# A nanobody against V-type ATP synthase subunit F: worked questions on its interface

The target is V-type ATP synthase subunit F, from Bacteria, and the binder is a nanobody.

Target sequence: MAYRMVVITDPETATGFRLAGVEVREADSPQAAFEHLRALLPLDYGLVAVNEDLLKGTEEERARLLRDRDLPIVVPFPAAKAEMETGEAYIARLVKEHIGFYVKLR

Starting nanobody, the first reference: QVQLQESGGGLVQPGGSLRLSCAASGSIDTIYTMGWYRQPPGKQREWVATIDIGGTTVYADSVKGRFAISRDNAKNTVYLQMNDLKPEDTAVYYCNADTEREMSWGQGTQVTVSS

Predicted complex (target, then binder):
């Protein structure tokens, strides 16, 4: 079964991913990013890429939320680096670096 | 187990409004998050809005400014006020409730936005 992927990031960075056809959720705080992650759990996402600045301060609650789950895999990324590449190329690299044969994405 | 029942769907013209309701019943643990999801024709189910027990709301970008989620904790009911509806909002709308132990889905209510 193929799983979905999504990017959670700030509004400025979101534009590049959207232009590349990548599903995006905008968040301007770690709490907002955490709430987006929670909202996605009833759905069939395999990978959630999150701007690393938006993961700070929610580590314990995020771990609790994701316990007993194999998916989604939450992958941090540095936003400045994403802006240096096309959104499509950056996503392909994230998948290669963080997703092995374990999960198929579409 | 929590049972969810949606209501309020229907046919509406573009620019119109609808208000959806979802009532939770059954064996009720604390419901931490309630939310609305939708499945457009031929597409995968997608998130619309959620509200936590403290009243914090989060919206999908496509509905921000047009939809408002609210909750009555005493009645374990969540509402979705949908304004300025567009054809793209046509979907079956599902309620979801997340307790500490499990998630529950409603059966869905159809919203059709058409001229």
């Amino acid at each position: 079964m193929a799983y979905r992927m999504v990017v959670i990031t700030d509004p400025e960075t979101a534009t590049g991913f959207r232009l590349a056809g990548v599903e995006v959720r905008e968040a301007d705080s770690p709490q907002a990013a955490f709430e987006h992650l929670r909202a996605l759990l009833p759905l069939d996402y395999g990978l959630v890429a999150v701007n690393e600045d938006l993961l700070k301060g929610t580590e314990e609650e995020r771990a609790r939320l994701l316990r007993d789950r194999d998916l989604p895999i939450v992958v941090p990324f540095p936003a400045a680096k994403a802006e240096m590449e096309t959104g499509e190329a950056y996503i392909a690299r994230l998948v290669k670096e963080h997703i092995g044969f374990y999960v198929k994405l579409r | 187990q929590v049972q969810l029942q949606e209501s309020g769907g229907g046919l509406v013209q573009p620019g119109g409004s609808l208000r959806l309701s979802c009532a939770a019943s059954g064996s009720i643990d604390t419901i931490y998050t309630m939310g609305w999801y939708r499945q457009p024709p031929g597409k995968q189910r997608e998130w619309v809005a959620t509200i936590d027990i403290g009243g914090t709301t989060v919206y999908a970008d496509s509905v921000k400014g047009r939809f408002a989620i609210s909750r009555d904790n005493a009645k374990n009911t969540v509402y979705l006020q949908m304004n300025d509806l567009k054809p793209e909002d046509t979907a079956v709308y599902y309620c979801n409730a997340d307790t500490e132990r499990e998630m529950s889905w409603g059966q869905g209510t159809q919203v059709t936005v058409s001229s």

Every structure and binding outcome below is a computed estimate, not a measurement, and would need experiments to confirm it; residues are numbered sequentially along each chain.

## CDR3 and CDR2, around the P42 loop and the neighbouring helix

Summarise the binding consequence of the E100D variant for the target. Unaltered binding is predicted, so the reference stays as it is. Position 100 is in the binder's CDR3, and neither the glutamate nor the aspartate holds a lasting contact with the target. The change keeps the negative charge and shortens the side chain, which probably matters little where nothing is being touched.

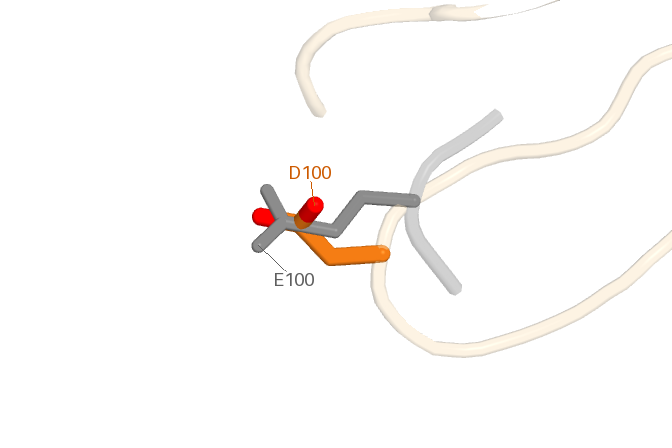
Close-up of E100D, with the old side chain in gray and the new one in orange; no target residue is close enough to be drawn. The close-ups each come from a single predicted structure, whose polar contacts are dashed; some don't hold up in repeat predictions, and the text doesn't count them.

Would you expect I53T to destabilise the binder–target complex? No, the predicted stability likely stays the same, and the reference is kept. I53 belongs to the binder's CDR2 but meets no target residue in a lasting way, and T53 doesn't either. Swapping a greasy side chain for a smaller, more polar one likely has little effect here because the target isn't there to notice it.

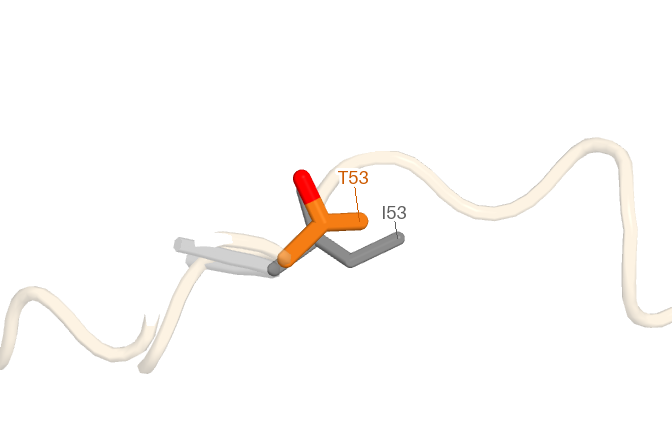
Close-up of I53T; no target residue is close enough to be drawn.

How would you describe the impact of M103D on binding? Negative, most likely, by the model's estimate, so the change is dropped. In the reference, M103 of CDR3 lies against the target's L41 and P42, a nonpolar patch. With D103 the model no longer places the binder reliably, so no replacement contacts can be read. A plausible reason is that a charged carboxylate is a poor partner for leucine and proline.

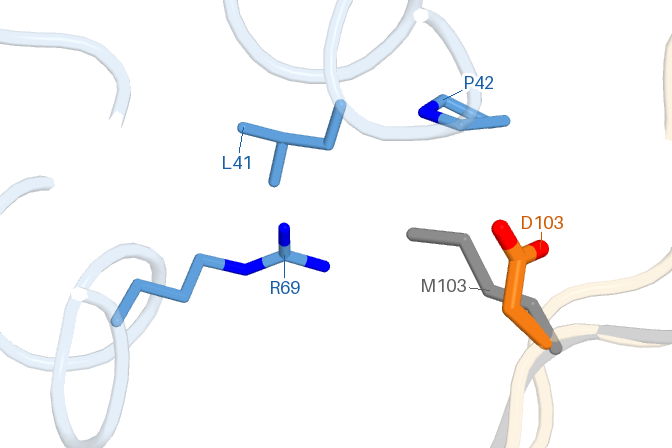
Close-up of M103D, the variant laid onto the earlier design's pose, with the target's L41, P42 and R69.

Quick question: does Y59Q make the binder bind the target better? No, predicted binding stays about the same, and the reference doesn't move. Y59 sits at the end of CDR2 without a lasting target contact, and Q59 finds none. The aromatic ring is lost, but it was not being used against the target, which probably explains the flat result.

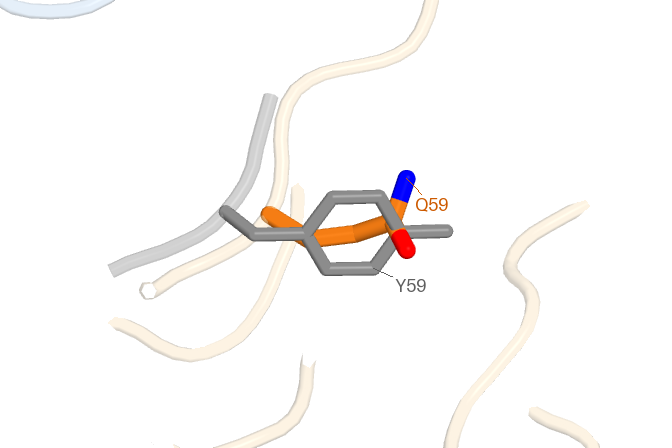
Close-up of Y59Q; no target residue is close enough to be drawn.

Is binding to the target enhanced by the N96D variant? No, it is predicted to be diminished, and N96 stays in the reference. This CDR3 asparagine rests against the target's P42. Aspartate is almost the same size but carries a negative charge, and with it the model gives no dependable placement of the binder. Since shape hardly changes, the added charge beside a nonpolar proline is the likelier cause.

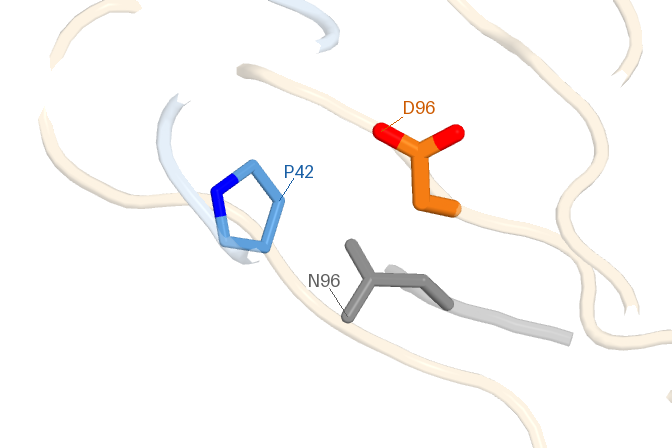
Close-up of N96D, with the target's P42.

Summarise the binding consequence of the T50V variant for the target. Reduced binding is predicted, and the reference keeps T50. This residue opens CDR2 and only grazes the target's A39. Valine is close to threonine in size but has no hydroxyl, so lost polarity may be the problem. The contacts can't confirm this: the original touch is slight, and the variant's placement is too uncertain to read.

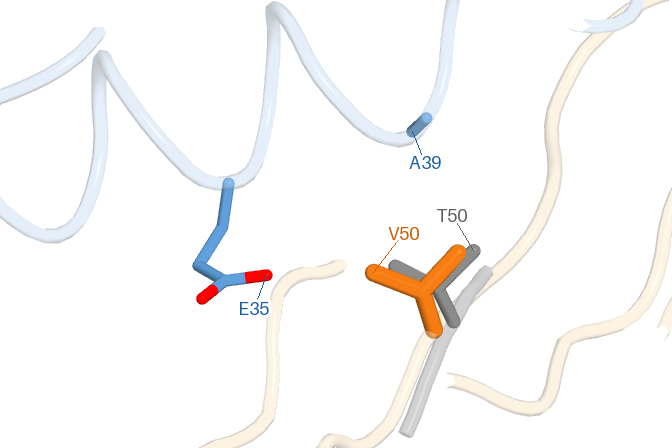
Close-up of T50V, with the target's E35 and A39.

## CDR2, facing E35

Would you expect D52N to destabilise the binder–target complex? No, the complex is likely stabilised, according to the prediction, and N52 enters the reference. In CDR2, D52 sits near the target's E35, so two negative charges face each other. N52 is nearly the same size but neutral; it lies against E35 and hydrogen-bonds to it. Replacing a repulsion with a hydrogen bond is a reasonable explanation for the gain.

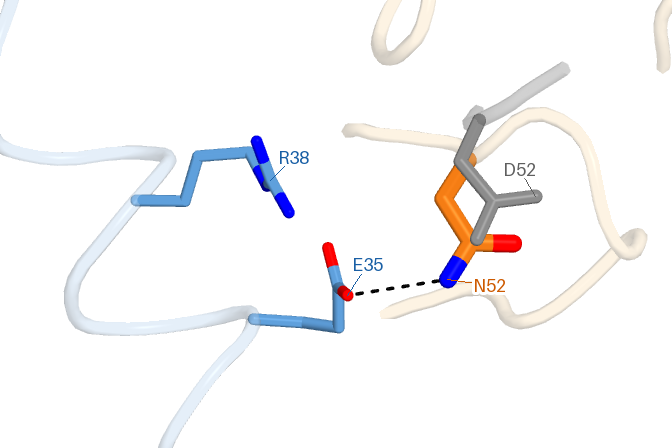
Close-up of D52N, with the target's E35 and R38.

## CDR3 and CDR1, near R38

How would you describe the impact of E100D on binding, now that the reference carries N52? Negligible, most likely, in the model's view, so E100 remains. In this reference E100 brushes the target's R64, while D100 forms a salt bridge with the target's R38 instead. A new pairing of opposite charges might be expected to help, yet no gain is predicted, and the contacts don't show what offsets it.

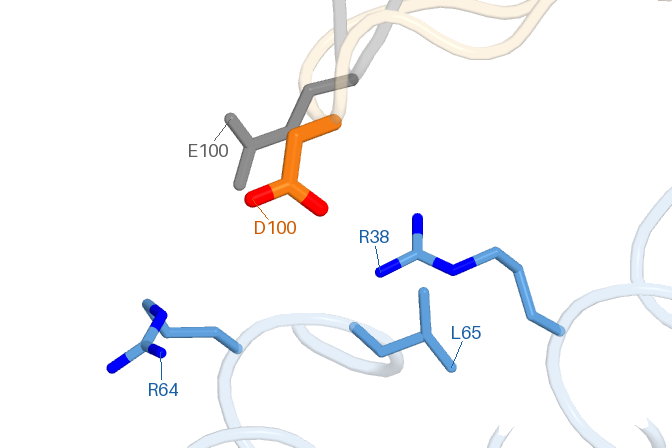
Close-up of E100D in the newer reference, with the target's R38, R64 and L65.

Quick question: does I28V make the binder bind the target better? No, predicted binding stays about the same, and I28 is retained. Position 28 is in CDR1, and neither side chain has a lasting contact with the target. Isoleucine and valine are both nonpolar and differ only slightly in size, so a small change away from the target likely goes unfelt.

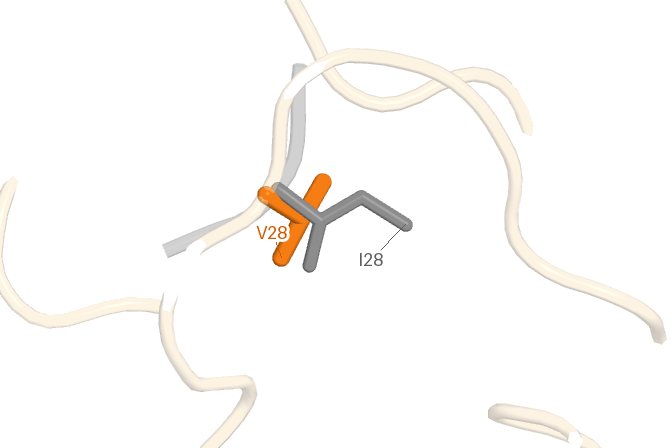
Close-up of I28V, the old binder laid onto the new pose; no target residue is close enough to be drawn.

Is binding to the target enhanced by the D29S variant? No, it is predicted to be essentially unaltered, and D29 stays. The change removes a negative charge from CDR1, but neither D29 nor S29 keeps any contact with the target. The charge is probably too far from the target's surface to count for much.

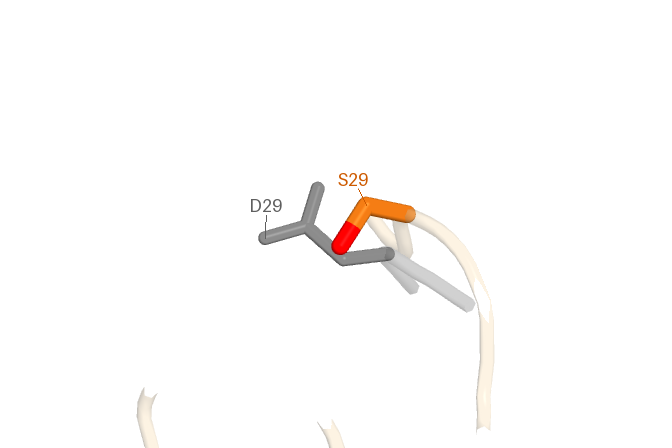
Close-up of D29S; no target residue is close enough to be drawn.

Summarise the binding consequence of the Y32K variant for the target. Enhanced binding is predicted, and K32 joins N52 in the reference. The local contact doesn't explain it: in CDR1, both Y32 and K32 only skim the target's R38, and lysine shares arginine's positive charge. Elsewhere, the binder's D98 now lies against R38, while the backbone hydrogen bond from the binder's R45 to the target's R4 is lost. The binder's D61 also no longer sits close to the target's E26, and relief of that like-charge contact may contribute.

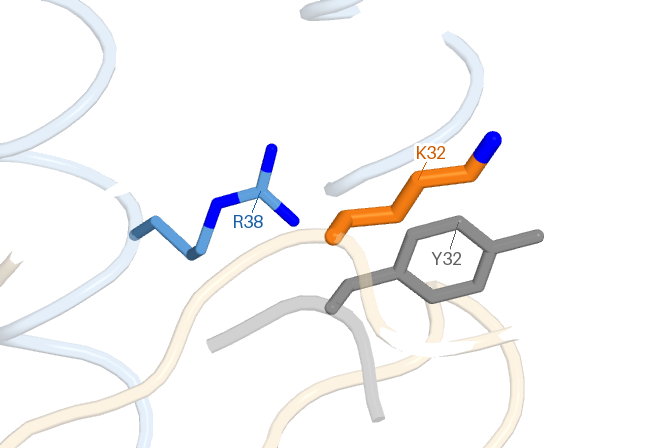
Close-up of Y32K, with the target's R38.

## CDR2 and CDR1, beside the helix from E35 to A39

Would you expect T50S to destabilise the binder–target complex? No, the complex is likely stabilised, and by a large margin in the prediction; S50 joins N52 and K32 in the reference. T50 lightly touches the target's E35 and A39, whereas S50 touches only A39, so the count of neighbours doesn't account for the gain. Serine keeps the hydroxyl but is smaller than threonine, and the extra room at this CDR2 position may let the surfaces settle together better.

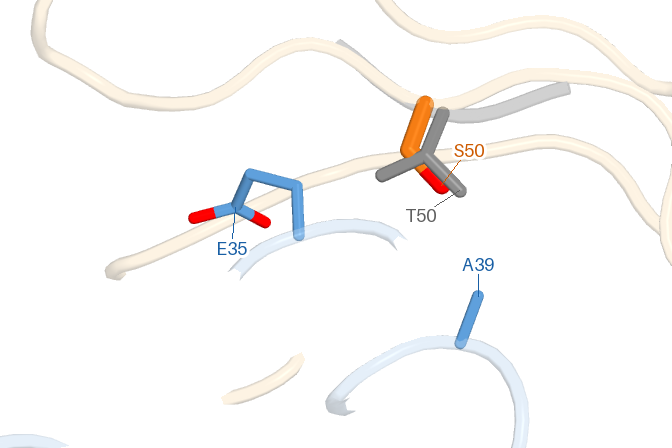
Close-up of T50S, with the target's E35 and A39.

How would you describe the impact of D29S on binding in this newer reference? Negligible, most likely, as modelled, and D29 is kept again. Position 29 still has no lasting target contact with either residue. Further off, the binder's Q44 gains a hydrogen bond to the target's D44, and the binder's R45 comes to rest on the target's L43. These framework contacts bring no predicted benefit, and the model offers no clear reason why.

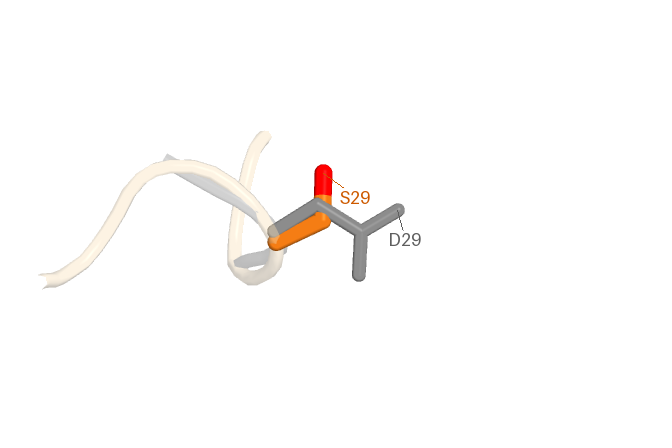
Close-up of D29S in the newer reference; no target residue is close enough to be drawn.

Quick question: does I53T make the binder bind the target better against this reference? No, predicted binding stays about the same, so I53 remains. As before, neither isoleucine nor threonine makes a lasting contact from this part of CDR2. The position still appears to lie outside the working interface, despite the changes around it.

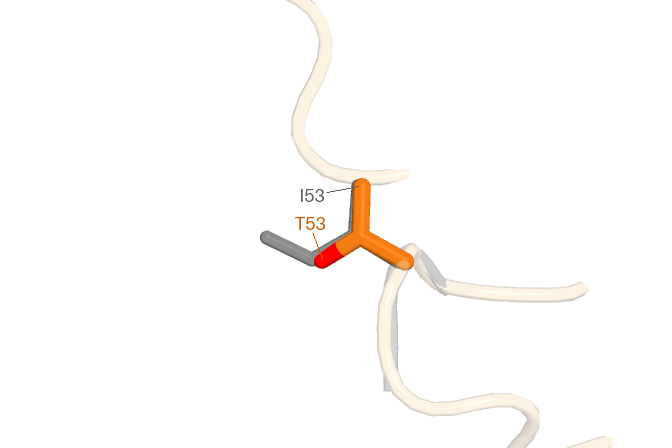
Close-up of I53T in the newer reference; no target residue is close enough to be drawn.

Is binding to the target enhanced by the T33Y variant? No, it is predicted to be strongly diminished, and T33 stays. In CDR1, T33 lies against the target's E35 and R38 and hydrogen-bonds to both. Y33 still lies against them but makes neither hydrogen bond, and the binder's T56 loses its packing on the target's Q31 and A32. New framework bonds, from Q44 to the target's D44 and R106 and from the backbone of R45 to the target's R4, don't make up for it. Tyrosine's bulk probably disturbs a close fit.

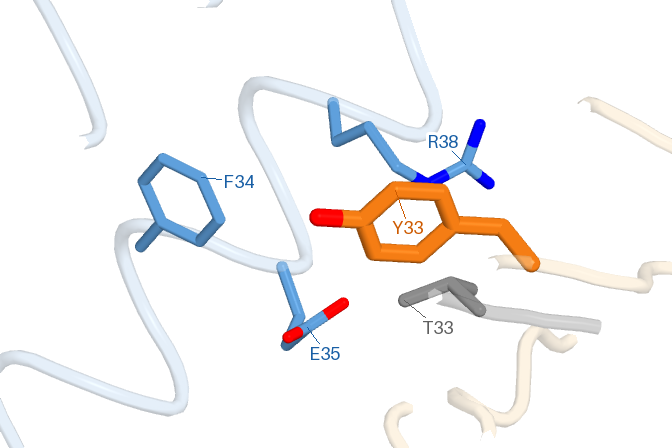
Close-up of T33Y, with the target's F34, E35 and R38.

Summarise the binding consequence of the N52T variant for the target. Reduced binding is predicted, and N52 is retained. Both residues lie against the target's E35, but only asparagine hydrogen-bonds to it. The binder's T56 also loses its contact with the target's A32. Losing the polar link to E35 is the likeliest cost, since T52 still fills part of the same space.

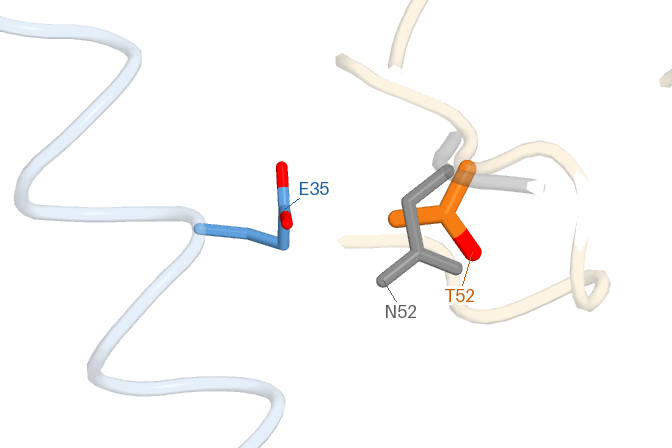
Close-up of N52T, with the target's E35.

The best design overall is therefore the reference carrying D52N, Y32K and T50S, predicted to bind far better than the starting nanobody.

Final nanobody: QVQLQESGGGLVQPGGSLRLSCAASGSIDTIKTMGWYRQPPGKQREWVASINIGGTTVYADSVKGRFAISRDNAKNTVYLQMNDLKPEDTAVYYCNADTEREMSWGQGTQVTVSS

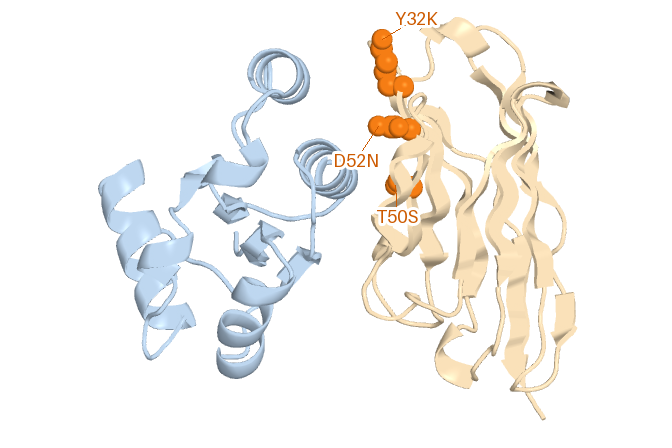
The whole final complex, with the target in pale blue, the binder in pale orange, and the side chains that differ from the start as orange spheres.

## What this target wants from a binder

The predictions favor a neutral, hydrogen-bonding side chain opposite the target's E35. At position 52, asparagine does better than aspartate, which brings a like charge, and better than threonine, which touches E35 without the hydrogen bond. At position 33, a small polar threonine serves both E35 and R38, and bulky tyrosine is best avoided.

Close to A39, position 50 favors small and polar: serine over threonine, and threonine over valine. Its few contacts leave the reason open. At position 32 lysine is preferred to tyrosine, but its own contact explains little, so this is a lead to test rather than a rule.

Around the target's L41 and P42, the predictions favor an uncharged surface: methionine at 103 and asparagine at 96, with aspartate disfavored at both. In the final model, Y37 and W105 also rest on P42, W47 covers R25, H36 and A39, D61 pairs with R18, and D98 pairs with R38. None of these five was varied, so their importance is inferred from contacts alone.

Positions 28, 29, 53 and 59 tolerate the changes tried, probably because they don't hold the target. Position 100 is tolerant too, even when aspartate gains a salt bridge there. An added contact, then, is not by itself a reason to expect tighter binding.